Researcher: The target is a bacterial 4-hydroxybenzoyl-CoA thioesterase, with this sequence: MSLVVRKTIDIRFSEVDSMRVVWHGSYVKFLEDGRECFGDKFGLGYLDVAAQGLLIPIVDMKLSYKKSAKYGDKLVVETRFISSLAAKLIFEYTIYRKADMAVLVKAQTTQVFTDKEGQLLLCCPDFYIDWKSSVGILK

The starting binder is an antibody Fv: VH: QVQLVQSGAEVKKPGASVKVSCKGSGYALTGYTIHWVRQAPGQRLEWIGEIKLYDGKTKYNQKFKGRVTLTVDISASTAYMELSSLRSEDTAVYYCARALPGRLLYIWGQGTLVTVSS VL: DVVMTQSPLSLPVTPGEPASISCRSSQSLLDSNGRNRLNWYLQKPGQSPQLLIYGASRRLSGVPDRFSGSGSGTDFTLKISRVEAEDVGVYYCMQTLQIPLTFGQGTKVEIK

Computed backbone of the complex, before any changes:
Amino acid sequence: MSLVVRKTIDIRFSEVDSMRVVWHGSYVKFLEDGRECFGDKFGLGYLDVAAQGLLIPIVDMKLSYKKSAKYGDKLVVETRFISSLAAKLIFEYTIYRKADMAVLVKAQTTQVFTDKEGQLLLCCPDFYIDWKSSVGILK
Amino acid sequence: QVQLVQSGAEVKKPGASVKVSCKGSGYALTGYTIHWVRQAPGQRLEWIGEIKLYDGKTKYNQKFKGRVTLTVDISASTAYMELSSLRSEDTAVYYCARALPGRLLYIWGQGTLVTVSS
Amino acid sequence: DVVMTQSPLSLPVTPGEPASISCRSSQSLLDSNGRNRLNWYLQKPGQSPQLLIYGASRRLSGVPDRFSGSGSGTDFTLKISRVEAEDVGVYYCMQTLQIPLTFGQGTKVEIK
Repeated sequence: MSLVVRKTIDIRFSEVDSMRVVWHGSYVKFLEDGRECFGDKFGLGYLDVAAQGLLIPIVDMKLSYKKSAKYGDKLVVETRFISSLAAKLIFEYTIYRKADMAVLVKAQTTQVFTDKEGQLLLCCPDFYIDWKSSVGILK
Repeated sequence: QVQLVQSGAEVKKPGASVKVSCKGSGYALTGYTIHWVRQAPGQRLEWIGEIKLYDGKTKYNQKFKGRVTLTVDISASTAYMELSSLRSEDTAVYYCARALPGRLLYIWGQGTLVTVSS
Repeated sequence: DVVMTQSPLSLPVTPGEPASISCRSSQSLLDSNGRNRLNWYLQKPGQSPQLLIYGASRRLSGVPDRFSGSGSGTDFTLKISRVEAEDVGVYYCMQTLQIPLTFGQGTKVEIK
């Protein structure tokens, strides 16, 4: 079962360098846009998690830059959920240039669950188990 | 801010149909399930059904068998409940609610009064 | 259908005193993972219901800690340690184990 969203990004002027090339750090924000789109579509938004008294901080992030993008390009951020038995949210990303669908960036992030005091949860919280069932990952 | 805004009160005659809308605001519609619950005057809450937003799959309370249809228009961020063959017993406030996983009905619309009278 | 039965149906309380509401289901609400599929809602006068407790005992974020839920299987309790004026309204338990989802009759809590 594959859970995937695609989000089109219009590049902002603040996201490019003096040569109008997208600065490598800007892609971190595009990954966040992808996760937000995913959470809204599949019912795993930050506010919904917070309603349960939990936080989902990023603990690992990897980006591989394949090609650059320029101001004026439109980007497509594809965000894919990777199922795991661990108490983690793992996403894979591919960022495309919309015009030709060339792969610009591949990435992966890992989030964990903590309480509002920052204490790590070692087991999947009940809502995450229920969420996996609701989207068809679990029986 | 996540909000559900329902359509206004309706007065209907027995045998008619009513269609209540439930529009999400302050967010894009998500993969959550929208539930419909009604409350007749002085009575307990009564579950009508649920619709999953991303695929439109429904589950209904058999009490409303054949009379209720739940739909969603994703592009309009709006869910609908249509109840047909209305009876005076259907006079109630109808609520939509957005559920967290596990059927936690945590965001509710303001309610829509449907009055069925001759 | 799973029948949910609340008691009492009416509960006048003096401000600052505790309140206790019982909810009983006609069958066990434990799911295959051992979790109780029981929620508590408050409907204040003229308002939509609001979720207080889920999983029998877990408070939704933002719900005051004077509210606590307990119980398992078929018998559940909602307690308010010190009732405040803003706590008046009708409290409902709801089971989410089986379709149709079903509510108790409600317990009207009012200040006396």

Where do they meet?

Modeller: The interfaces described here are computer-generated, and the effects on binding are predicted from them rather than measured. Numbering runs sequentially along each chain, with no antibody scheme. The site is largely helical and includes target Asp40 to Gly43, Asp48 to Gln52, and Asp126 to Val135. The heavy chain lies across target Asp40, Asp48, Trp131 and Ser134, while the light chain meets Ala51, Gln52 and the acidic pair Asp126 and Asp130.

Researcher: What happens in the first trial, with heavy-chain Gly31Glu in CDR-H1?

Modeller: Predicted binding is much weaker than for the starting design. The backbone of Gly31 hydrogen-bonds to the backbones of target Asp40 and Lys41. Such a close approach probably leaves little room for a side chain, though the variant cannot be placed reliably enough to confirm that.

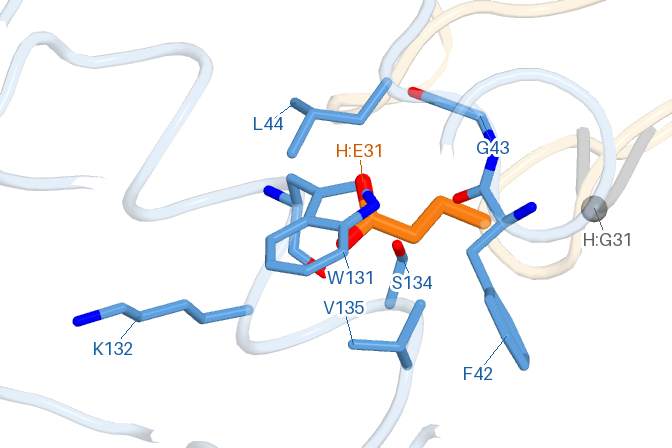
Heavy-chain Gly31Glu is overlaid on the earlier pose near target Phe42, Gly43 and Trp131, with the old residue gray, the new one orange and the target residues blue. Dashes in these pictures mark polar contacts in a single prediction; the text goes by what most predictions agree on, which may be fewer bonds.

Researcher: What about light-chain Arg35Tyr, in CDR-L1?

Modeller: It is predicted to destabilize the complex greatly. Arg35 forms salt bridges with target Asp126 and Asp130, hydrogen-bonds to the Asp126 backbone, and rests against Asp126 and Ile129. The variant has no dependable pose, but a neutral tyrosine cannot form salt bridges, which likely accounts for the loss.

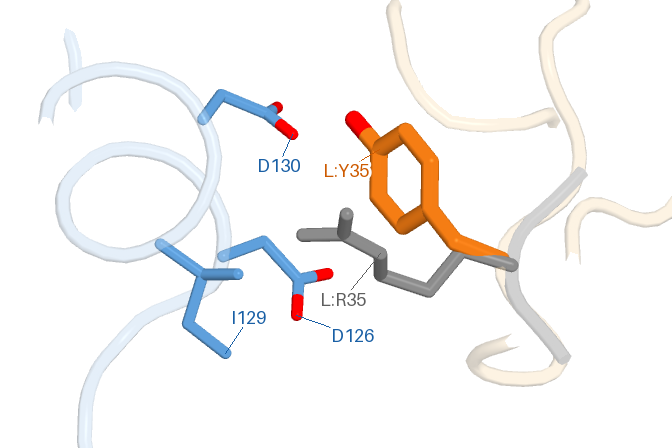
Light-chain Arg35Tyr is overlaid on the earlier pose beside target Asp126, Ile129 and Asp130.

Researcher: And heavy-chain Tyr106Val, in CDR-H3?

Modeller: Predicted affinity is lower, so the start remains the best design so far. Tyr106 hydrogen-bonds to target Asp48 and lies against Ala51. Valine has no hydroxyl and may be too short to reach the alanine, although how this variant sits is uncertain.

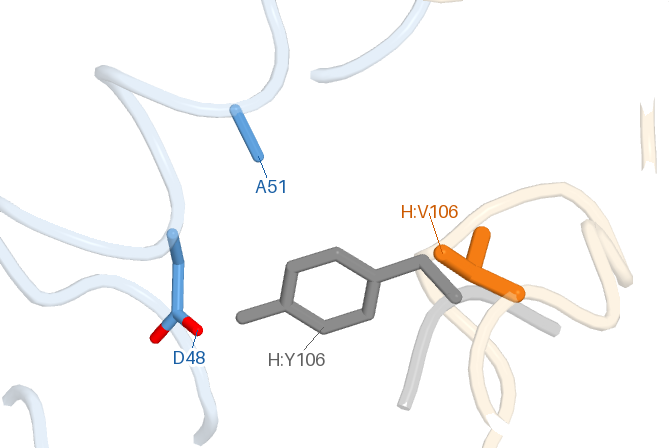
Heavy-chain Tyr106Val is shown with target Asp48 and Ala51.

Researcher: How does heavy-chain Tyr54Phe, in CDR-H2, fare?

Modeller: The modelled interface improves, and this becomes the best design so far. Tyr54 only grazes target Lys41, Ser134 and Val135, whereas phenylalanine settles against Met1, Phe42 and Val135. Dropping the hydroxyl plausibly lets the ring enter this nonpolar patch without burying a polar group. Elsewhere, heavy-chain Leu100 gains contact with target Gln52, while hydrogen bonds are lost from heavy-chain Tyr106 to target Asp48 and from light-chain Tyr54 to target Gln52.

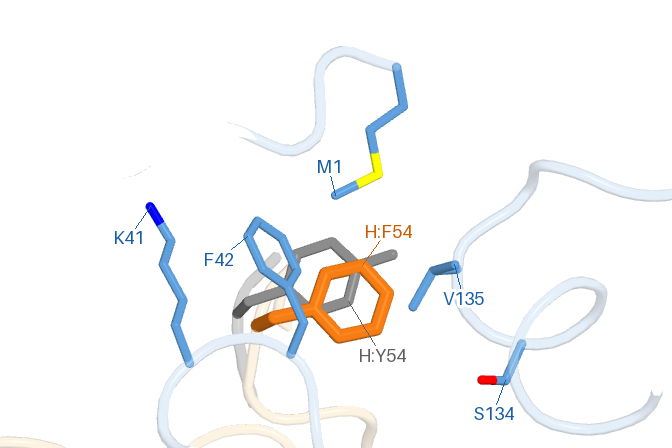
Heavy-chain Tyr54Phe is shown among target Met1, Lys41, Phe42, Ser134 and Val135.

Researcher: With that phenylalanine in place, what does heavy-chain Gly31His do?

Modeller: Predicted affinity is far lower. In the best design so far, Gly31 makes backbone hydrogen bonds with target Gly43 as well as Asp40 and Lys41. No trustworthy pose emerges with histidine. Since it lacks glutamate's negative charge, bulk looks like the problem they share.

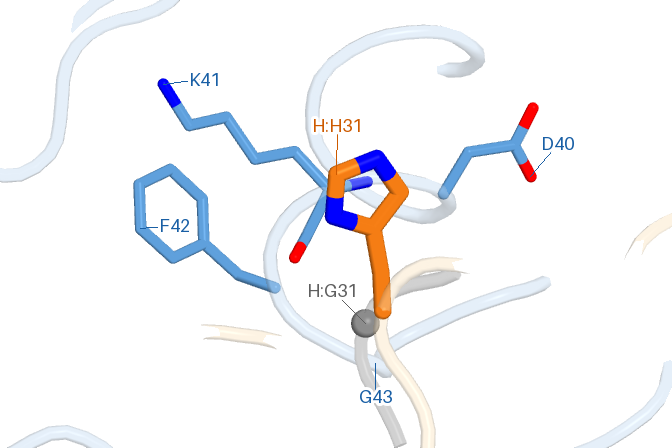
Heavy-chain Gly31His appears beside target Asp40 through Gly43.

Researcher: And light-chain Arg35Tyr on this background?

Modeller: Again, predicted binding is much weaker. The substitution removes the arginine that pairs with target Asp126 and Asp130, and the variant's placement is unresolved. The same result on both backgrounds suggests that this acidic pair needs a positive partner here.

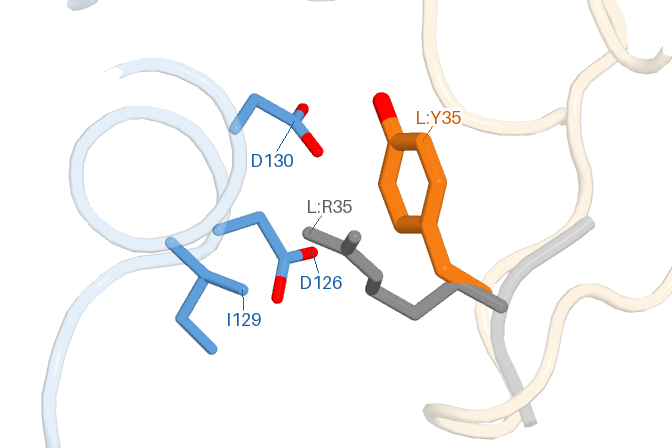
Light-chain Arg35Tyr is superimposed on the earlier pose, with target Asp126, Ile129 and Asp130.

Researcher: What does heavy-chain Gly31Ala give?

Modeller: The modelled interface deteriorates, though less severely than with glutamate or histidine. The pose is again uncertain, but even a methyl group seems to disturb the backbone pairing with target Asp40, Lys41 and Gly43. The loop may also need a conformation that only glycine adopts easily.

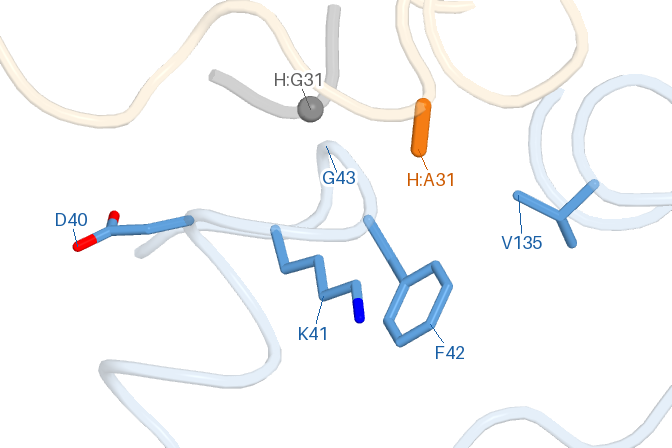
Heavy-chain Gly31Ala is shown with target Asp40 through Gly43 and Val135.

Researcher: How about light-chain Arg58Asn, in CDR-L2?

Modeller: That is predicted to destabilize the complex. In the best design so far, Arg58 forms a salt bridge with target Asp126. The shorter, neutral asparagine finds no lasting contact, so the missing charge pair is the likely cost.

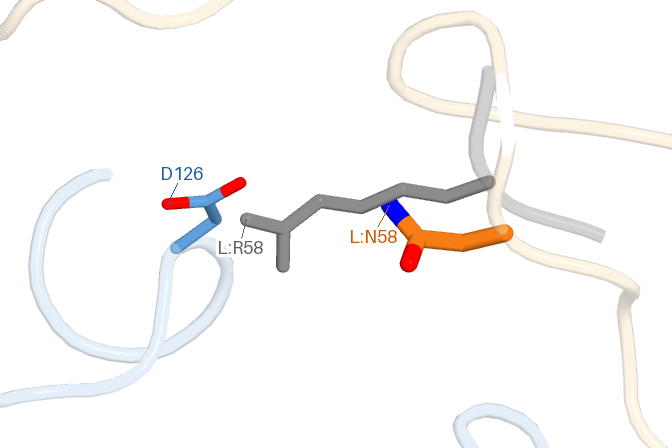
Light-chain Arg58Asn is shown with target Asp126.

Researcher: What comes of heavy-chain Tyr32Leu, in CDR-H1?

Modeller: Predicted binding is stronger, and the substitution is kept alongside heavy-chain Phe54. Tyr32 lies against target Gly43 and Asp48 and hydrogen-bonds to the latter, while leucine leans on Ser134 instead. Heavy-chain Gly31 also loses its bond to target Gly43, and heavy-chain Leu100 its contact with target Gln52. These contacts alone do not explain the gain. Perhaps leucine fits between the target segments with less strain.

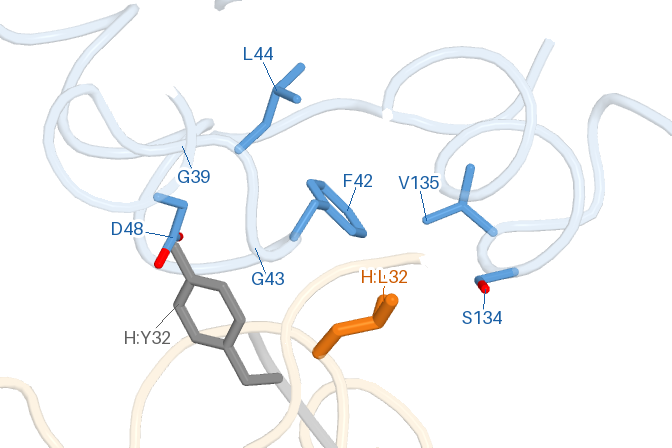
Heavy-chain Tyr32Leu appears with target Phe42, Gly43, Asp48 and Ser134.

Researcher: What about heavy-chain Tyr27His + light-chain Asn33Arg, in CDR-H1 and CDR-L1?

Modeller: Predicted affinity is higher, and both carry forward into the best design so far. Tyr27 touches target Leu47, whereas histidine has no steady partner. Asn33 only brushes target Ile129, whereas the longer arginine packs against it. Its charge may also suit this acidic helix, though no new salt bridge appears. Heavy-chain Leu100 regains contact with target Gln52. Because the substitutions come together, neither can be given the credit.

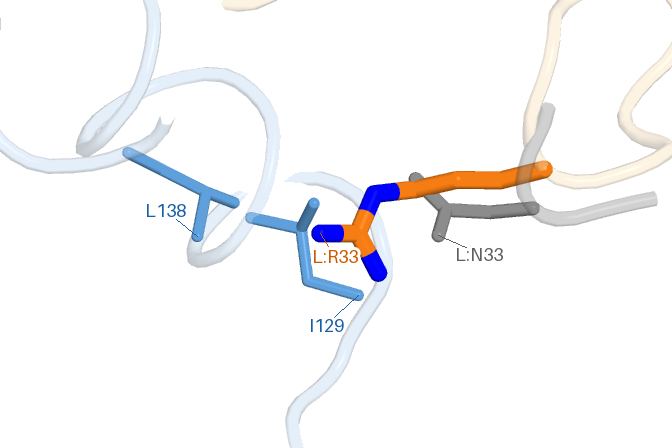
Light-chain Asn33Arg is shown with target Ile129 and Leu138.

Researcher: What if heavy-chain Leu32Tyr now restores the tyrosine?

Modeller: The modelled interface deteriorates sharply, so leucine stays. Tyrosine gives up target Ser134 and recovers its contacts with Gly43 and Asp48, including the hydrogen bond. This agrees with the earlier trial, although the contacts still offer no clear reason. An added hydrogen bond need not be a net gain, since both partners must first shed water.

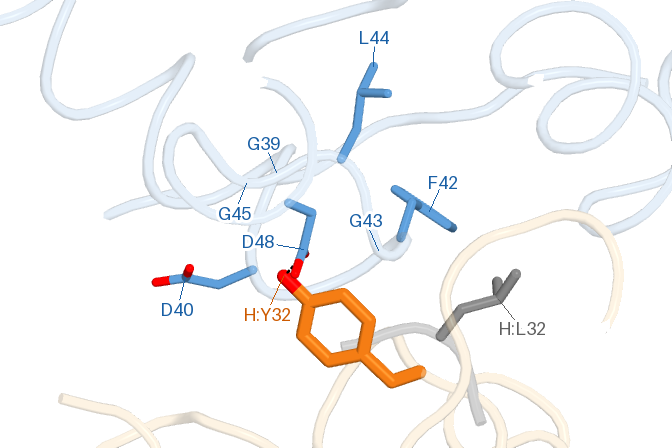
Heavy-chain Leu32Tyr is drawn near target Phe42, Gly43, Leu44 and Asp48.

Researcher: And heavy-chain Leu32Pro + light-chain Leu60Phe, the latter in CDR-L2?

Modeller: Predicted binding is weaker. Proline only skims target Phe42, Gly43 and Ser134, losing leucine's packing on the serine. Phe60 contacts target Ala51 as Leu60 does, but neighbouring light-chain Ser61 loses its backbone hydrogen bond to that alanine. Heavy-chain Tyr106 recovers its bond to target Asp48, apparently without making up the difference. Either proline's rigidity or phenylalanine's bulk could be responsible.

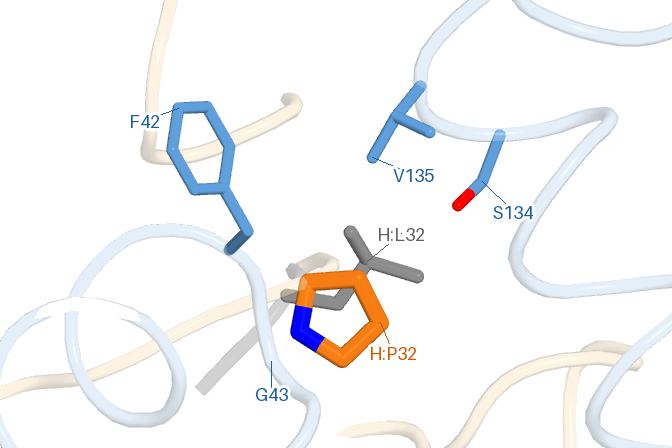
Heavy-chain Leu32Pro is shown with target Phe42, Gly43, Ser134 and Val135.

Researcher: How does heavy-chain Leu104Tyr + light-chain Ser61Gly turn out, in CDR-H3 and CDR-L2?

Modeller: The pair is predicted to destabilize the complex. Position 104 stays peripheral, with leucine just reaching target Gln52 and tyrosine just reaching Gln52 and Asp130. Ser61 sits against target Ala51 and bonds to its backbone, while glycine keeps only a glancing contact. Heavy-chain Leu100 also loses target Gln52. Glycine's flexibility may loosen this edge of the interface, but the trial does not isolate it.

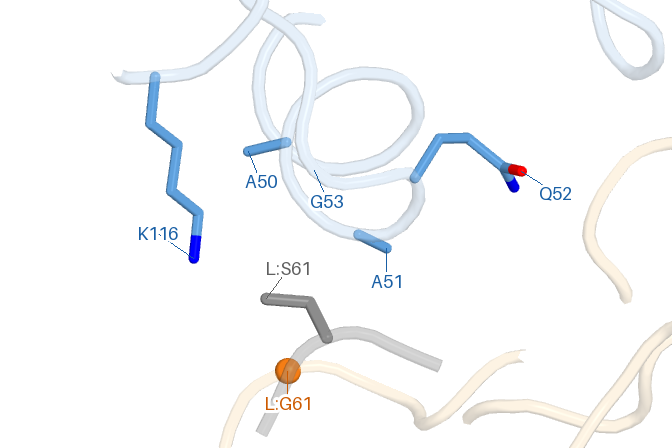
Light-chain Ser61Gly appears with target Ala50 through Gly53 and Lys116.

Researcher: What is the effect of heavy-chain Arg98Tyr, in CDR-H3?

Modeller: Predicted affinity is much lower. The salt bridge from Arg98 to target Asp48 becomes a hydrogen bond from a neutral side chain, probably a poor exchange for charge pairing. In addition, heavy-chain Thr30 trades its packing on target Asp40 for a bond to that residue's backbone, and heavy-chain Leu100 parts from target Gln52.

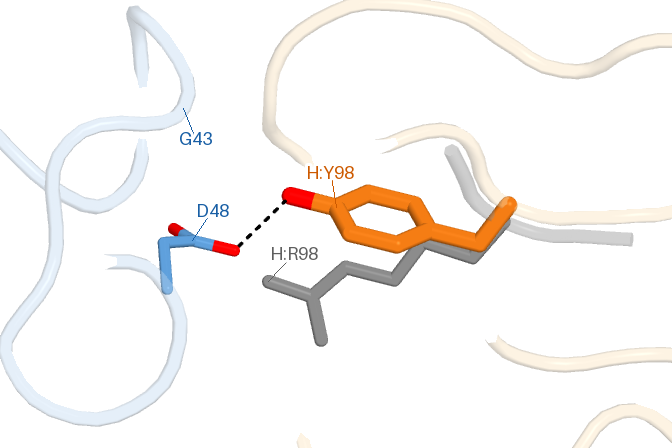
Heavy-chain Arg98Tyr is shown with target Gly43 and Asp48.

Researcher: What about heavy-chain Phe54Ile?

Modeller: The modelled interface deteriorates. In the best design so far, the ring nestles against target Lys41, Phe42 and Val135, while isoleucine hardly reaches Lys41 and Phe42. New contacts arise from heavy-chain His27 to target Asp40 and from heavy-chain Leu32 to target Gly43 and Trp131, yet they do not seem to compensate. The patch appears to need the ring's reach and shape as well as its nonpolar character.

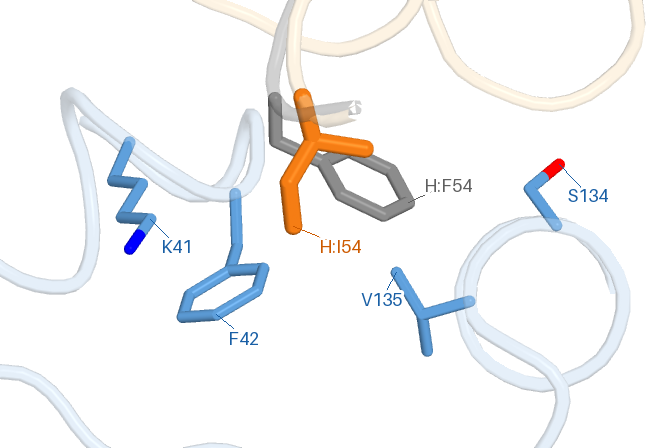
Heavy-chain Phe54Ile is drawn with target Lys41, Phe42, Ser134 and Val135.

Researcher: And heavy-chain Phe54Glu?

Modeller: Predicted binding is far weaker. Glutamate retains only the contact with target Phe42, and a carboxylate against a nonpolar surface is likely costly. Heavy-chain Leu32 and Leu100 lose target Ser134 and Gln52 respectively, although heavy-chain His27 gains a hydrogen bond to target Asp40 and light-chain Tyr54 one to target Gln52.

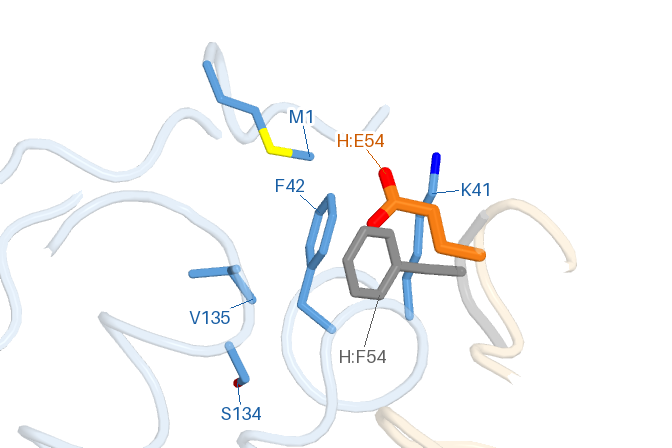
Heavy-chain Phe54Glu is shown among target Met1, Lys41, Phe42, Ser134 and Val135.

Researcher: What does heavy-chain Thr30Tyr + heavy-chain Leu104Lys do, in CDR-H1 and CDR-H3?

Modeller: Predicted affinity is essentially unchanged, and the pair is not kept. Tyrosine rests on target Asp40 as threonine does, and lysine replaces leucine's faint contact with target Gln52 by a hydrogen bond. Both substitutions may be neutral, or their effects may cancel.

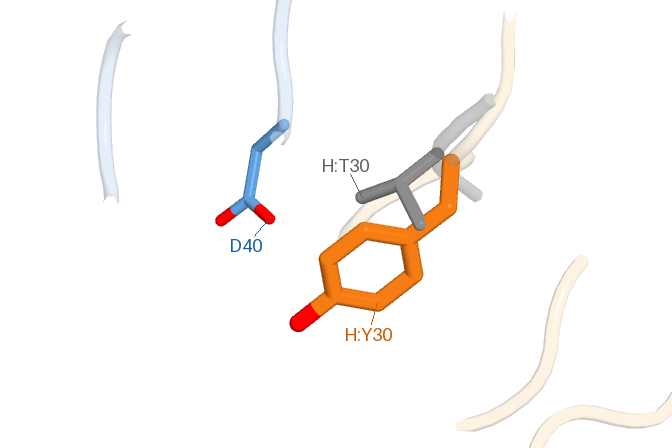
Heavy-chain Thr30Tyr is shown beside target Asp40.

Researcher: Which design ranks best overall?

Modeller: The one carrying heavy-chain Tyr27His + Tyr32Leu + Tyr54Phe and light-chain Asn33Arg. Its predicted binding is much stronger than the starting design's, and its interface is modelled with confidence. Its sequence is: VH: QVQLVQSGAEVKKPGASVKVSCKGSGHALTGLTIHWVRQAPGQRLEWIGEIKLFDGKTKYNQKFKGRVTLTVDISASTAYMELSSLRSEDTAVYYCARALPGRLLYIWGQGTLVTVSS VL: DVVMTQSPLSLPVTPGEPASISCRSSQSLLDSRGRNRLNWYLQKPGQSPQLLIYGASRRLSGVPDRFSGSGSGTDFTLKISRVEAEDVGVYYCMQTLQIPLTFGQGTKVEIK

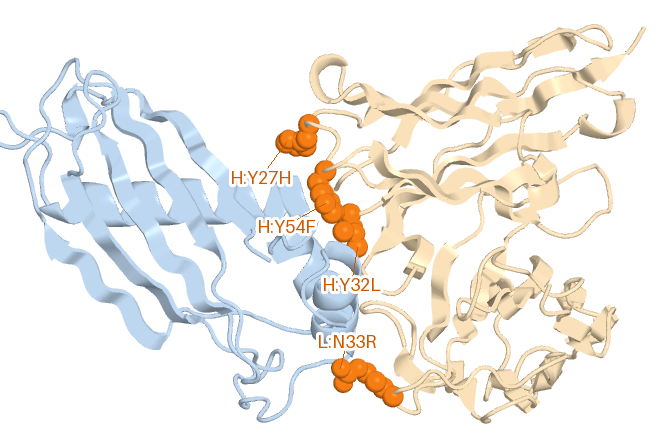
The whole final complex has the target in pale blue and the binder in pale orange, with side chains that differ from the start as orange spheres.

Researcher: So what does this target want from a binder?

Modeller: The predictions favor arginines facing its aspartates: heavy-chain Arg98 at target Asp48, and light-chain Arg35 at target Asp126 and Asp130. Light-chain Arg58 is also preferred to asparagine, although its salt bridge is not among the final contacts. Light-chain Arg37 pairs with target Asp130 but is never varied.

On the heavy chain, they favor glycine at 31, leucine at 32 against target Ser134, and phenylalanine at 54 against target Lys41, Phe42 and Val135. Heavy-chain Tyr106 and light-chain Leu60 and Ser61 cover target Ala51, though the light-chain pair is varied only alongside other substitutions. Heavy-chain His27 and light-chain Arg33 are likewise supported only together. Heavy-chain Leu100 and Pro101, both untested, add packing around target Asp48 and Trp131 respectively.

The predictions argue against trading the salt-bridging arginines for neutral residues. On the heavy chain, they also disfavor a side chain at 31, tyrosine at 32, valine at 106, and tyrosine, isoleucine or especially glutamate at 54. Charge pairing and fit appear to count for more here than an extra hydrogen bond.